# Mutating a minibinder against an XRE family transcriptional regulator

An arginine on a loop stood out at this site, offering a positive tip for salt bridges and a long stem for packing. It belonged to the target, an XRE family transcriptional regulator from Rhodanobacteraceae, which was paired with a 66-residue minibinder. All structures and binding effects here were computed, not measured, and may be mistaken.

Target sequence: MKRKGIHSAEHRELVSLLFDLRRQADLTQAEAADALGRPQTYVSAVEVGRRGVDLLQIREFCAIYDVSFPEFAEHYEKRLMTATSQERPPRLSTRKRGAAKKVSRSKTAKGTPKGK

Starting binder: QEKEFLRKMAKYWTEEELKNFLKAMKQEMEQQKQEESEEDKEYDKLIIEVMEEALKELLKKKQQQQ

Structure prediction before any mutation:
Amino acid sequence: MKRKGIHSAEHRELVSLLFDLRRQADLTQAEAADALGRPQTYVSAVEVGRRGVDLLQIREFCAIYDVSFPEFAEHYEKRLMTATSQERPPRLSTRKRGAAKKVSRSKTAKGTPKGK
Amino acid sequence: QEKEFLRKMAKYWTEEELKNFLKAMKQEMEQQKQEESEEDKEYDKLIIEVMEEALKELLKKKQQQQ
């Protein structure tokens, strides 16, 4: 069974979030790696998606970045939703949703030309 | 998408991070086993390309700022 690499949005958003959290914590890769007890190149490989991470490793990252695991999961899900919208824009665009509400109220103007 | 992803991240890596990563990654690629997919091998080459570009640009900026 082949391992999904960075080619999946699920993996890209996971490592992007880990990268962003490290930056928000104002840590270099070396500092983060030291806190994890791992080489700096481990953090580098995780961040580009070359090395996979399991749930326990994600919890370790969360601990050193001072983010609770529930917060991490919430951020991840939000990013994944946005990323899939960018790869294939949804037909229910929020732009259109606002206009659709206005158009819904005035659709009778278009849909009720008399004698149609 | 893969290339853009790598470029966005590489902009924020330090010179030392880039150098250490490239050295380690090239050593791993030389020891790579046959089990890796062609897709993963192509991604590895893309990582090297992007990170080397980022390192060159960073070194040029440092030279220009002297």

That arginine, target R50, met the binder's second and third helices, while the first helix lay against a nonpolar patch including target I6, V15, F19 and V48. Each step mutated the incumbent, the best design so far. Mutations always refer to the binder.

1. Together, M25W and E39H sharply decreased predicted affinity. Binder M25 in helix 2 had packed against target R50, and binder E39 in helix 3 against target H7. The variant could not be placed reliably, so no new contacts explained the loss. The starting design stayed.

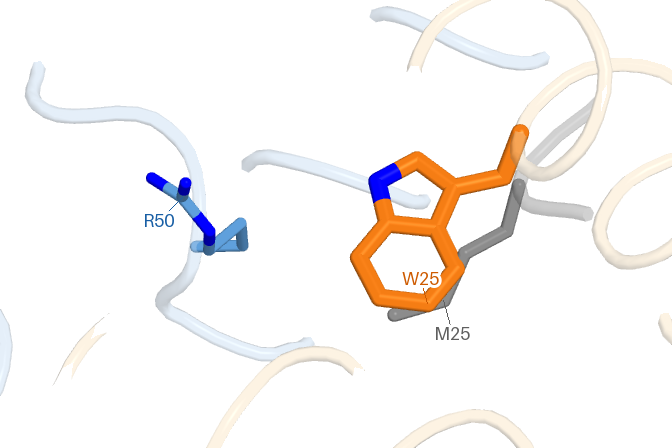
M25W beside target R50, with the old side chain gray, the new one orange and target residues blue. These views use one predicted model apiece and draw its polar contacts as dashes; a bond that most other predictions lack is treated as absent in the text.

2. Carrying F5D and F21N, the design was predicted to bind far more weakly than the incumbent and was dropped. In helix 1, F5 had covered target I6, V15, S16 and V48, whereas aspartate made no lasting contact. In helix 2, N21 traded much of a ring's packing for hydrogen bonds to target Q29, Q40 and S44. Placing a charge by the nonpolar patch plausibly hurt, though neither mutation was tested alone here.

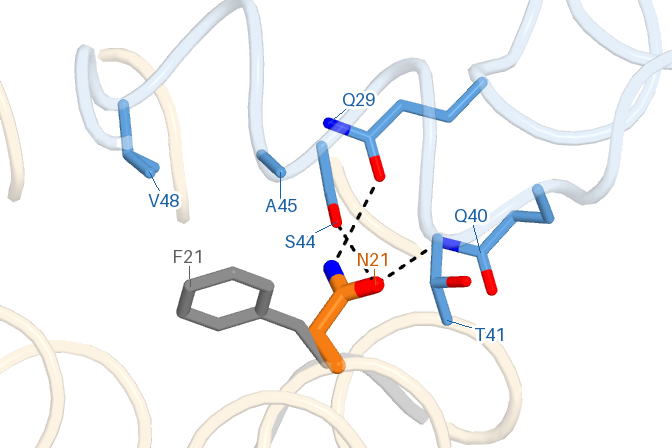
F21N with target Q29, Q40, T41, S44, A45 and V48.

3. The prediction for E17N with I47A was strongly affinity-reducing, and neither was kept. In helix 2, E17 had hydrogen-bonded to the backbone of target Q29, but asparagine only grazed that residue and target Q40. In helix 3, alanine lost isoleucine's contact with target R50. Both replacements may have been too short to preserve those interactions.

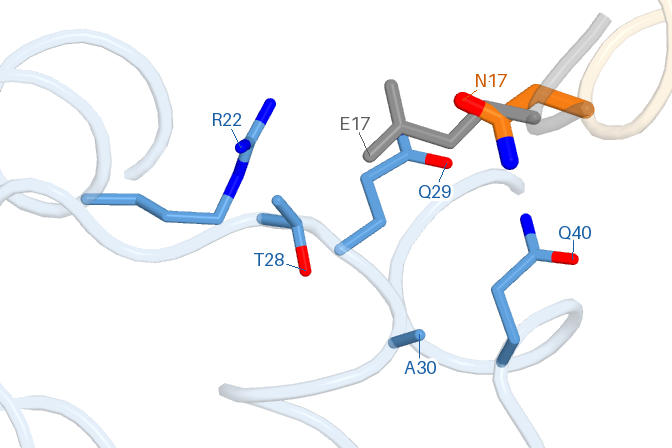
E17N with target R22, T28, Q29, A30 and Q40.

4. As modelled, E2Q, E17K and E28K were a large loss for binding. The binder's glutamates had engaged target H7, Q29 and R50, respectively, the last through a salt bridge. No dependable pose emerged, so repulsion between the lysines and the target's arginines was only a possible explanation. The incumbent stood.

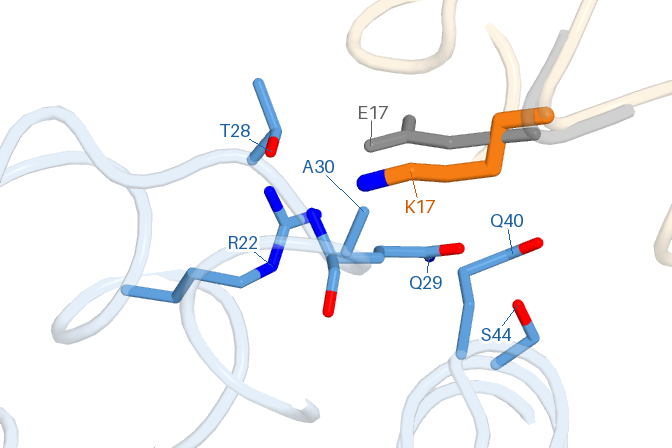
E17K, laid onto the earlier design's pose, near target R22, Q29, Q40 and S44.

5. Y12D and E17H left predicted affinity about the same. In helix 1, tyrosine's packing against target F19 and R23 gave way to a salt bridge with that arginine. Binder H17 hydrogen-bonded to target S44 in place of glutamate's bond to target Q29. Gains and losses may have cancelled, and the pair was not adopted.

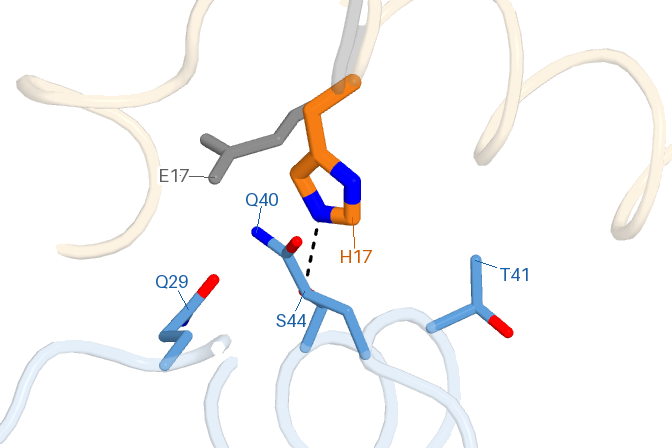
E17H near target Q29, Q40, T41 and S44, with the old binder laid onto the new pose.

6. With E17T and D44Y, the binder was expected to be much weaker than the incumbent. Binder T17 hydrogen-bonded to target Q40 but let go of target Q29. In helix 3, tyrosine lay against target I6 and R50, replacing aspartate's salt bridge to the arginine. The added packing apparently did not repay these losses, and both mutations were discarded.

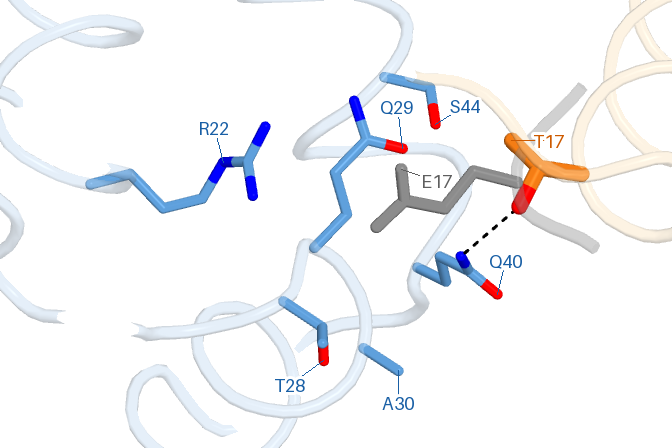
E17T with target R22, Q29, Q40 and S44.

7. M9Q was computed to be roughly affinity-neutral and was not retained. Glutamine kept the helix 1 methionine's packing against target F19 and E47 and added a hydrogen bond to the latter's backbone. The cost of stripping water from an amide may have offset that bond.

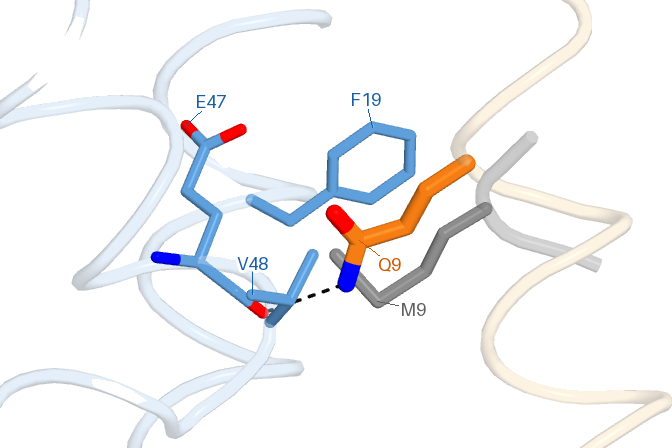
M9Q with target F19, E47 and V48.

8. M9H with D44W amounted to a heavy loss for predicted binding, leaving the incumbent in place. Histidine still touched target F19 but no longer target E47. Tryptophan packed against target I6 and R50 without the salt bridge, as tyrosine had in step 6. The repetition suggested that binder position 44 preferred an acid, although both tests included another mutation.

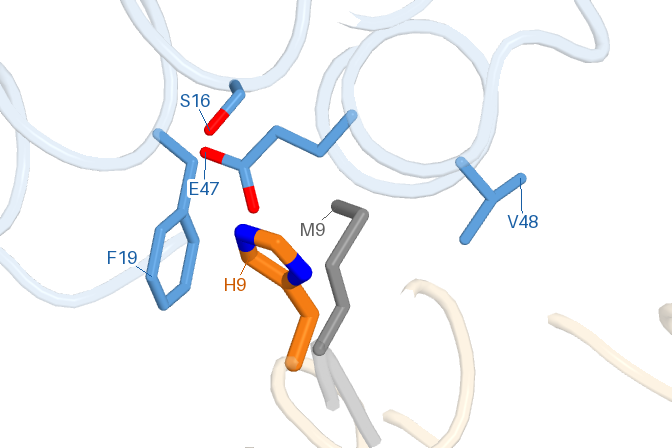
M9H with target S16, F19, E47 and V48.

9. The W13F mutation increased the binder's predicted affinity. From the loop between helices 1 and 2, phenylalanine touched target Q29, S44 and V48, just as tryptophan had. Elsewhere, binder E2 gained a salt bridge to target R12, and binder D40 a hydrogen bond to target H7. The smaller ring perhaps let the helices settle better. This variant became the incumbent.

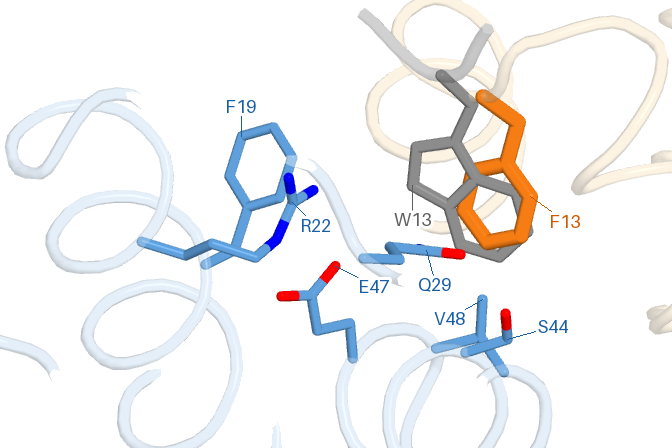
W13F with target F19, R22, Q29, S44, E47 and V48.

10. Carrying F21M and E28L, the design was modelled as a weaker binder and set aside. In helix 2, methionine kept the ring's contacts with target S44 and V48 but missed target A45. Leucine found no stable partner where glutamate had paired with target R50. Either reduced packing or the lost charge pair could have been responsible.

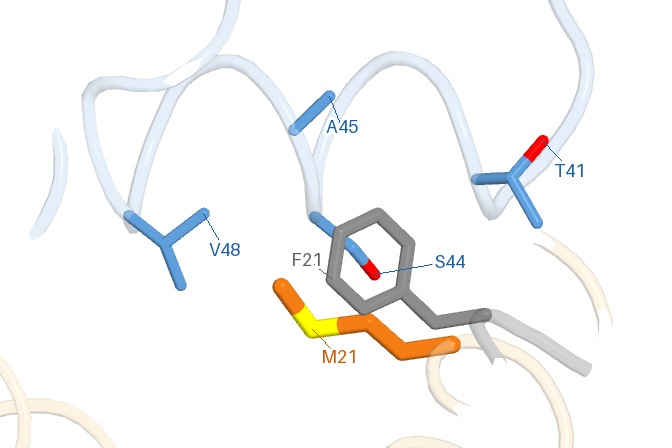
F21M with target T41, S44, A45 and V48.

11. Y12K with M25L was predicted to be affinity-enhancing. Lysine kept tyrosine's contact with target F19, presumably through its hydrocarbon stem, but left target R23. Leucine rested against target R50 as methionine had, and binder Y43 joined it there, while binder F13 reached target E47. Packing may have improved overall, but the credit could not be divided. Both mutations joined W13F in the incumbent.

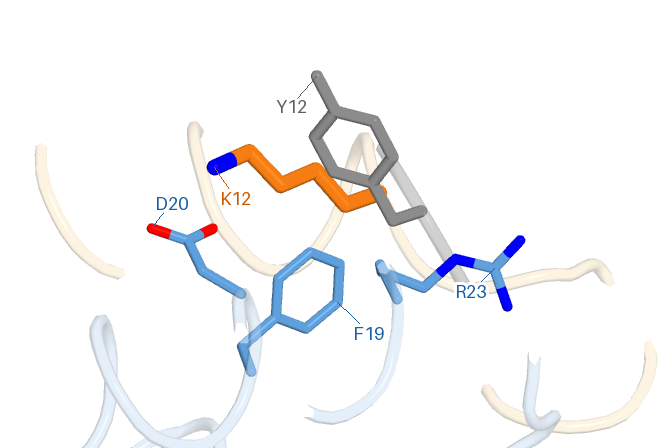
Y12K with target F19, D20 and R23.

12. In the prediction, Y43H and I47Q were a major loss for binding. In helix 3, histidine hydrogen-bonded to target H7 but gave up tyrosine's bond to the backbone of target V48 and its contact with target R50. Glutamine still lay against that arginine. The shorter ring may have failed to reach the target's loop, and the pair was rejected.

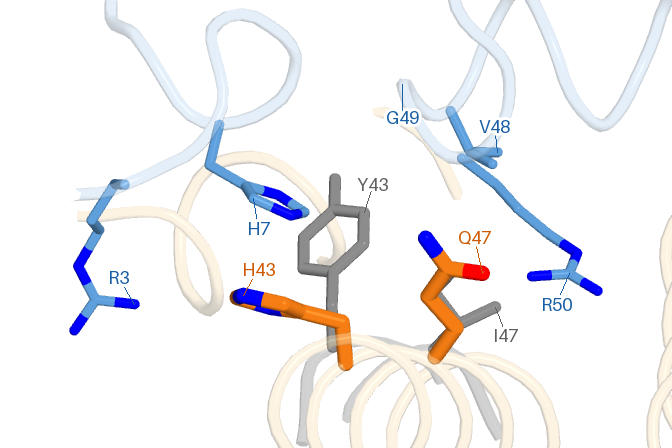
Y43H and I47Q with target R3, H7, V48, G49 and R50.

13. On its own, F5M greatly decreased computed affinity and was not kept. In the incumbent, binder F5 spanned target R12, V15 and V48, whereas methionine touched only the arginine. Together with step 2, this suggested that the patch needed a broad, rigid ring and that nonpolar character alone was insufficient.

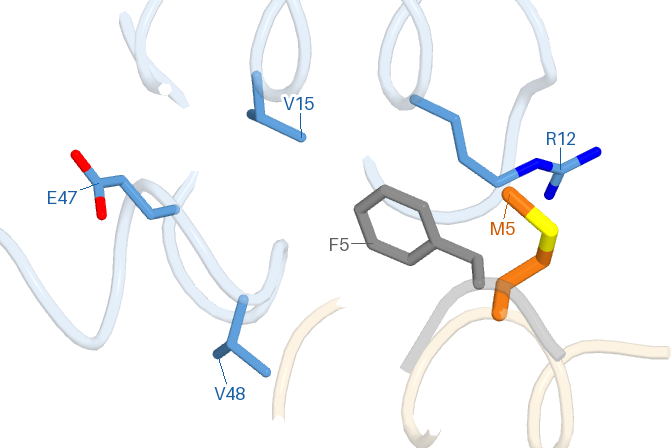
F5M with target R12, V15, E47 and V48.

14. With L6W, F13Y and I47Y, the binder was predicted to be far weaker. Its pose shifted, and binder Y13 lay against target F19, away from target Q29, S44, E47 and V48. Tryptophan in helix 1 spread from target V48 to R12 and G49, while binder position 47 left target R50 for a hydrogen bond to target H7. The combined bulk may have displaced the binder. The incumbent remained.

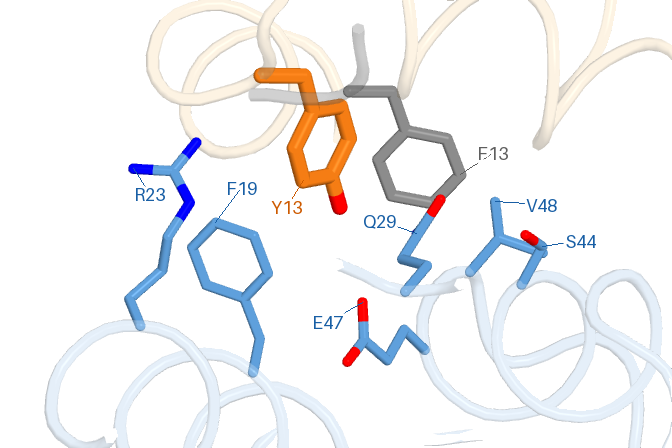
F13Y with target F19, R23, Q29, S44, E47 and V48.

15. L6Y, F21L and Y43F were computed to be strongly affinity-reducing and were dropped. Binder Y6 only brushed target V48, and binder L21 lost the ring's contacts with target T41 and A45. Lacking a hydroxyl, binder F43 made no hydrogen bond to the backbone of target V48. Any of these losses could have contributed.

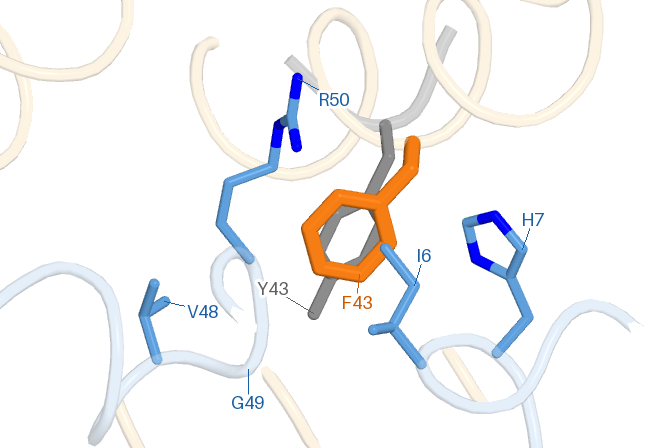
Y43F with target I6, H7, V48, G49 and R50.

16. L6F with I47T came out as a large loss for modelled binding, so the incumbent held. Binder F6 still touched target V48, but neighboring binder F5 no longer did, and threonine scarcely reached target R50. A second ring may have crowded the first, or the smaller, more polar threonine may have loosened helix 3.

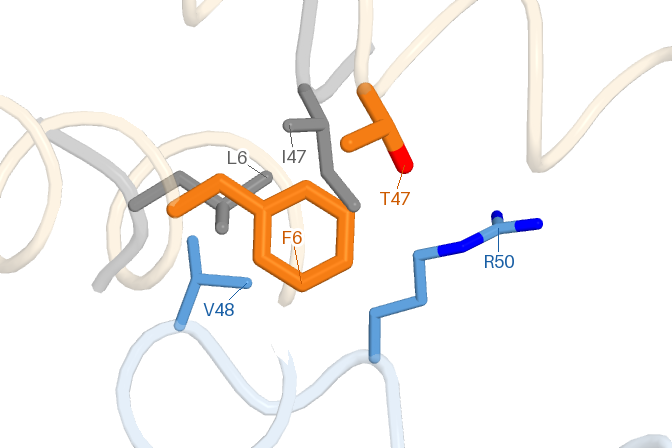
L6F and I47T with target V48 and R50.

17. E2L, L6Y and E39Y steeply lowered predicted affinity and were discarded. Leucine replaced a hydrogen bond to target H7 with packing, and binder Y6 merely skimmed the surface. Although binder Y39 reached target M1, K4 and H7, binder F5 lost target V48, and binder E17 lost its bond to target Q29. New contacts at the edge apparently could not compensate for disruption at the center.

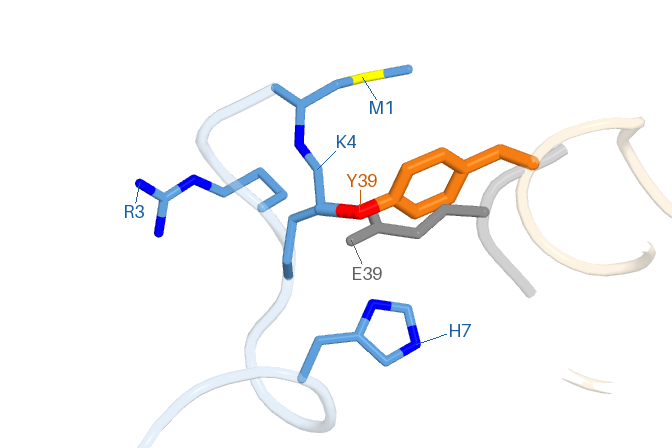
E39Y with target M1, R3, K4 and H7.

18. Carrying E2P, E17D and F21N, the design was predicted to be a stronger binder and became the incumbent. Proline, at the start of helix 1, gave up the hydrogen bond to target H7. Aspartate formed a salt bridge with target R22, while asparagine hydrogen-bonded to target Q29 and still touched target V48. Binder K12 also paired with target D20. These polar contacts may have outweighed lost packing. F21N had accompanied a large loss in step 2, a reminder that a group's outcome does not reveal each member's effect.

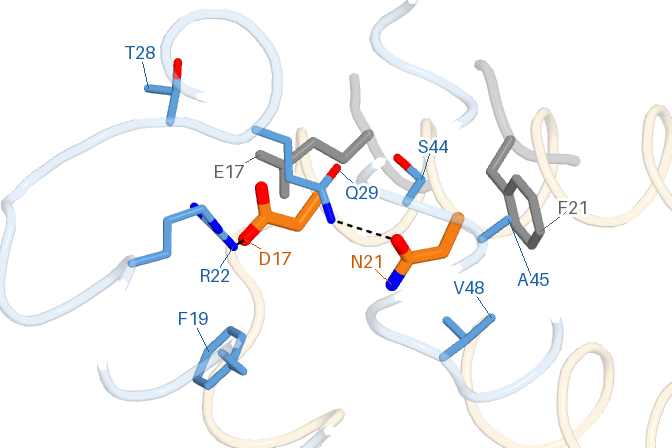
F21N and E17D with target R22, Q29, S44, A45 and V48.

19. The prediction for A24T was strongly affinity-reducing. In helix 2, alanine had nestled against target T41, S44 and A45, but threonine touched only the first, and binder Q27 lost its hydrogen bond to target T41. The branched side chain probably propped the helices apart. Alanine was retained.

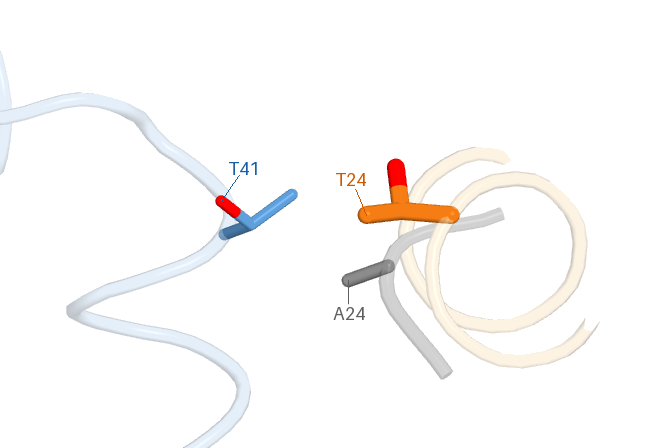
A24T beside target T41, with the old binder laid onto the new pose.

The best design overall came from step 18. It carried E2P, Y12K, W13F, E17D, F21N and M25L and was predicted to bind far better than the start, with a confidently modelled interface.

Final binder: QPKEFLRKMAKKFTEEDLKNNLKALKQEMEQQKQEESEEDKEYDKLIIEVMEEALKELLKKKQQQQ

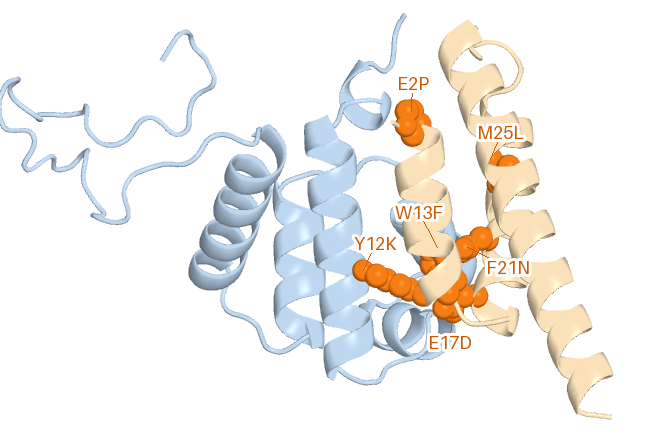
The final complex, with the target pale blue, the binder pale orange and side chains that differ from the start as orange spheres.

The clearest preferences came from single mutations. The predictions favored phenylalanine at binder position 5, against target R12 and V15, phenylalanine over tryptophan at position 13, beside target V48, and a small alanine at position 24, against target T41, S44 and A45. Binder position 9 accepted methionine or glutamine.

Grouped mutations gave less certain guidance. The predictions favored a binder with K12 and D17 opposite target D20 and R22, N21 hydrogen-bonding to target Q29, and L25 against target R50. They also favored keeping binder Y43 for its bond to the target's backbone, binder E28 and D44 for salt bridges to target R51 and R50, and binder I47 for nonpolar packing.

The predictions argued against removing the ring at binder position 5 or enlarging position 24 and, more tentatively, against aromatic residues at positions 6 and 44. Overall, they favored close fit and complementary charges over added bulk.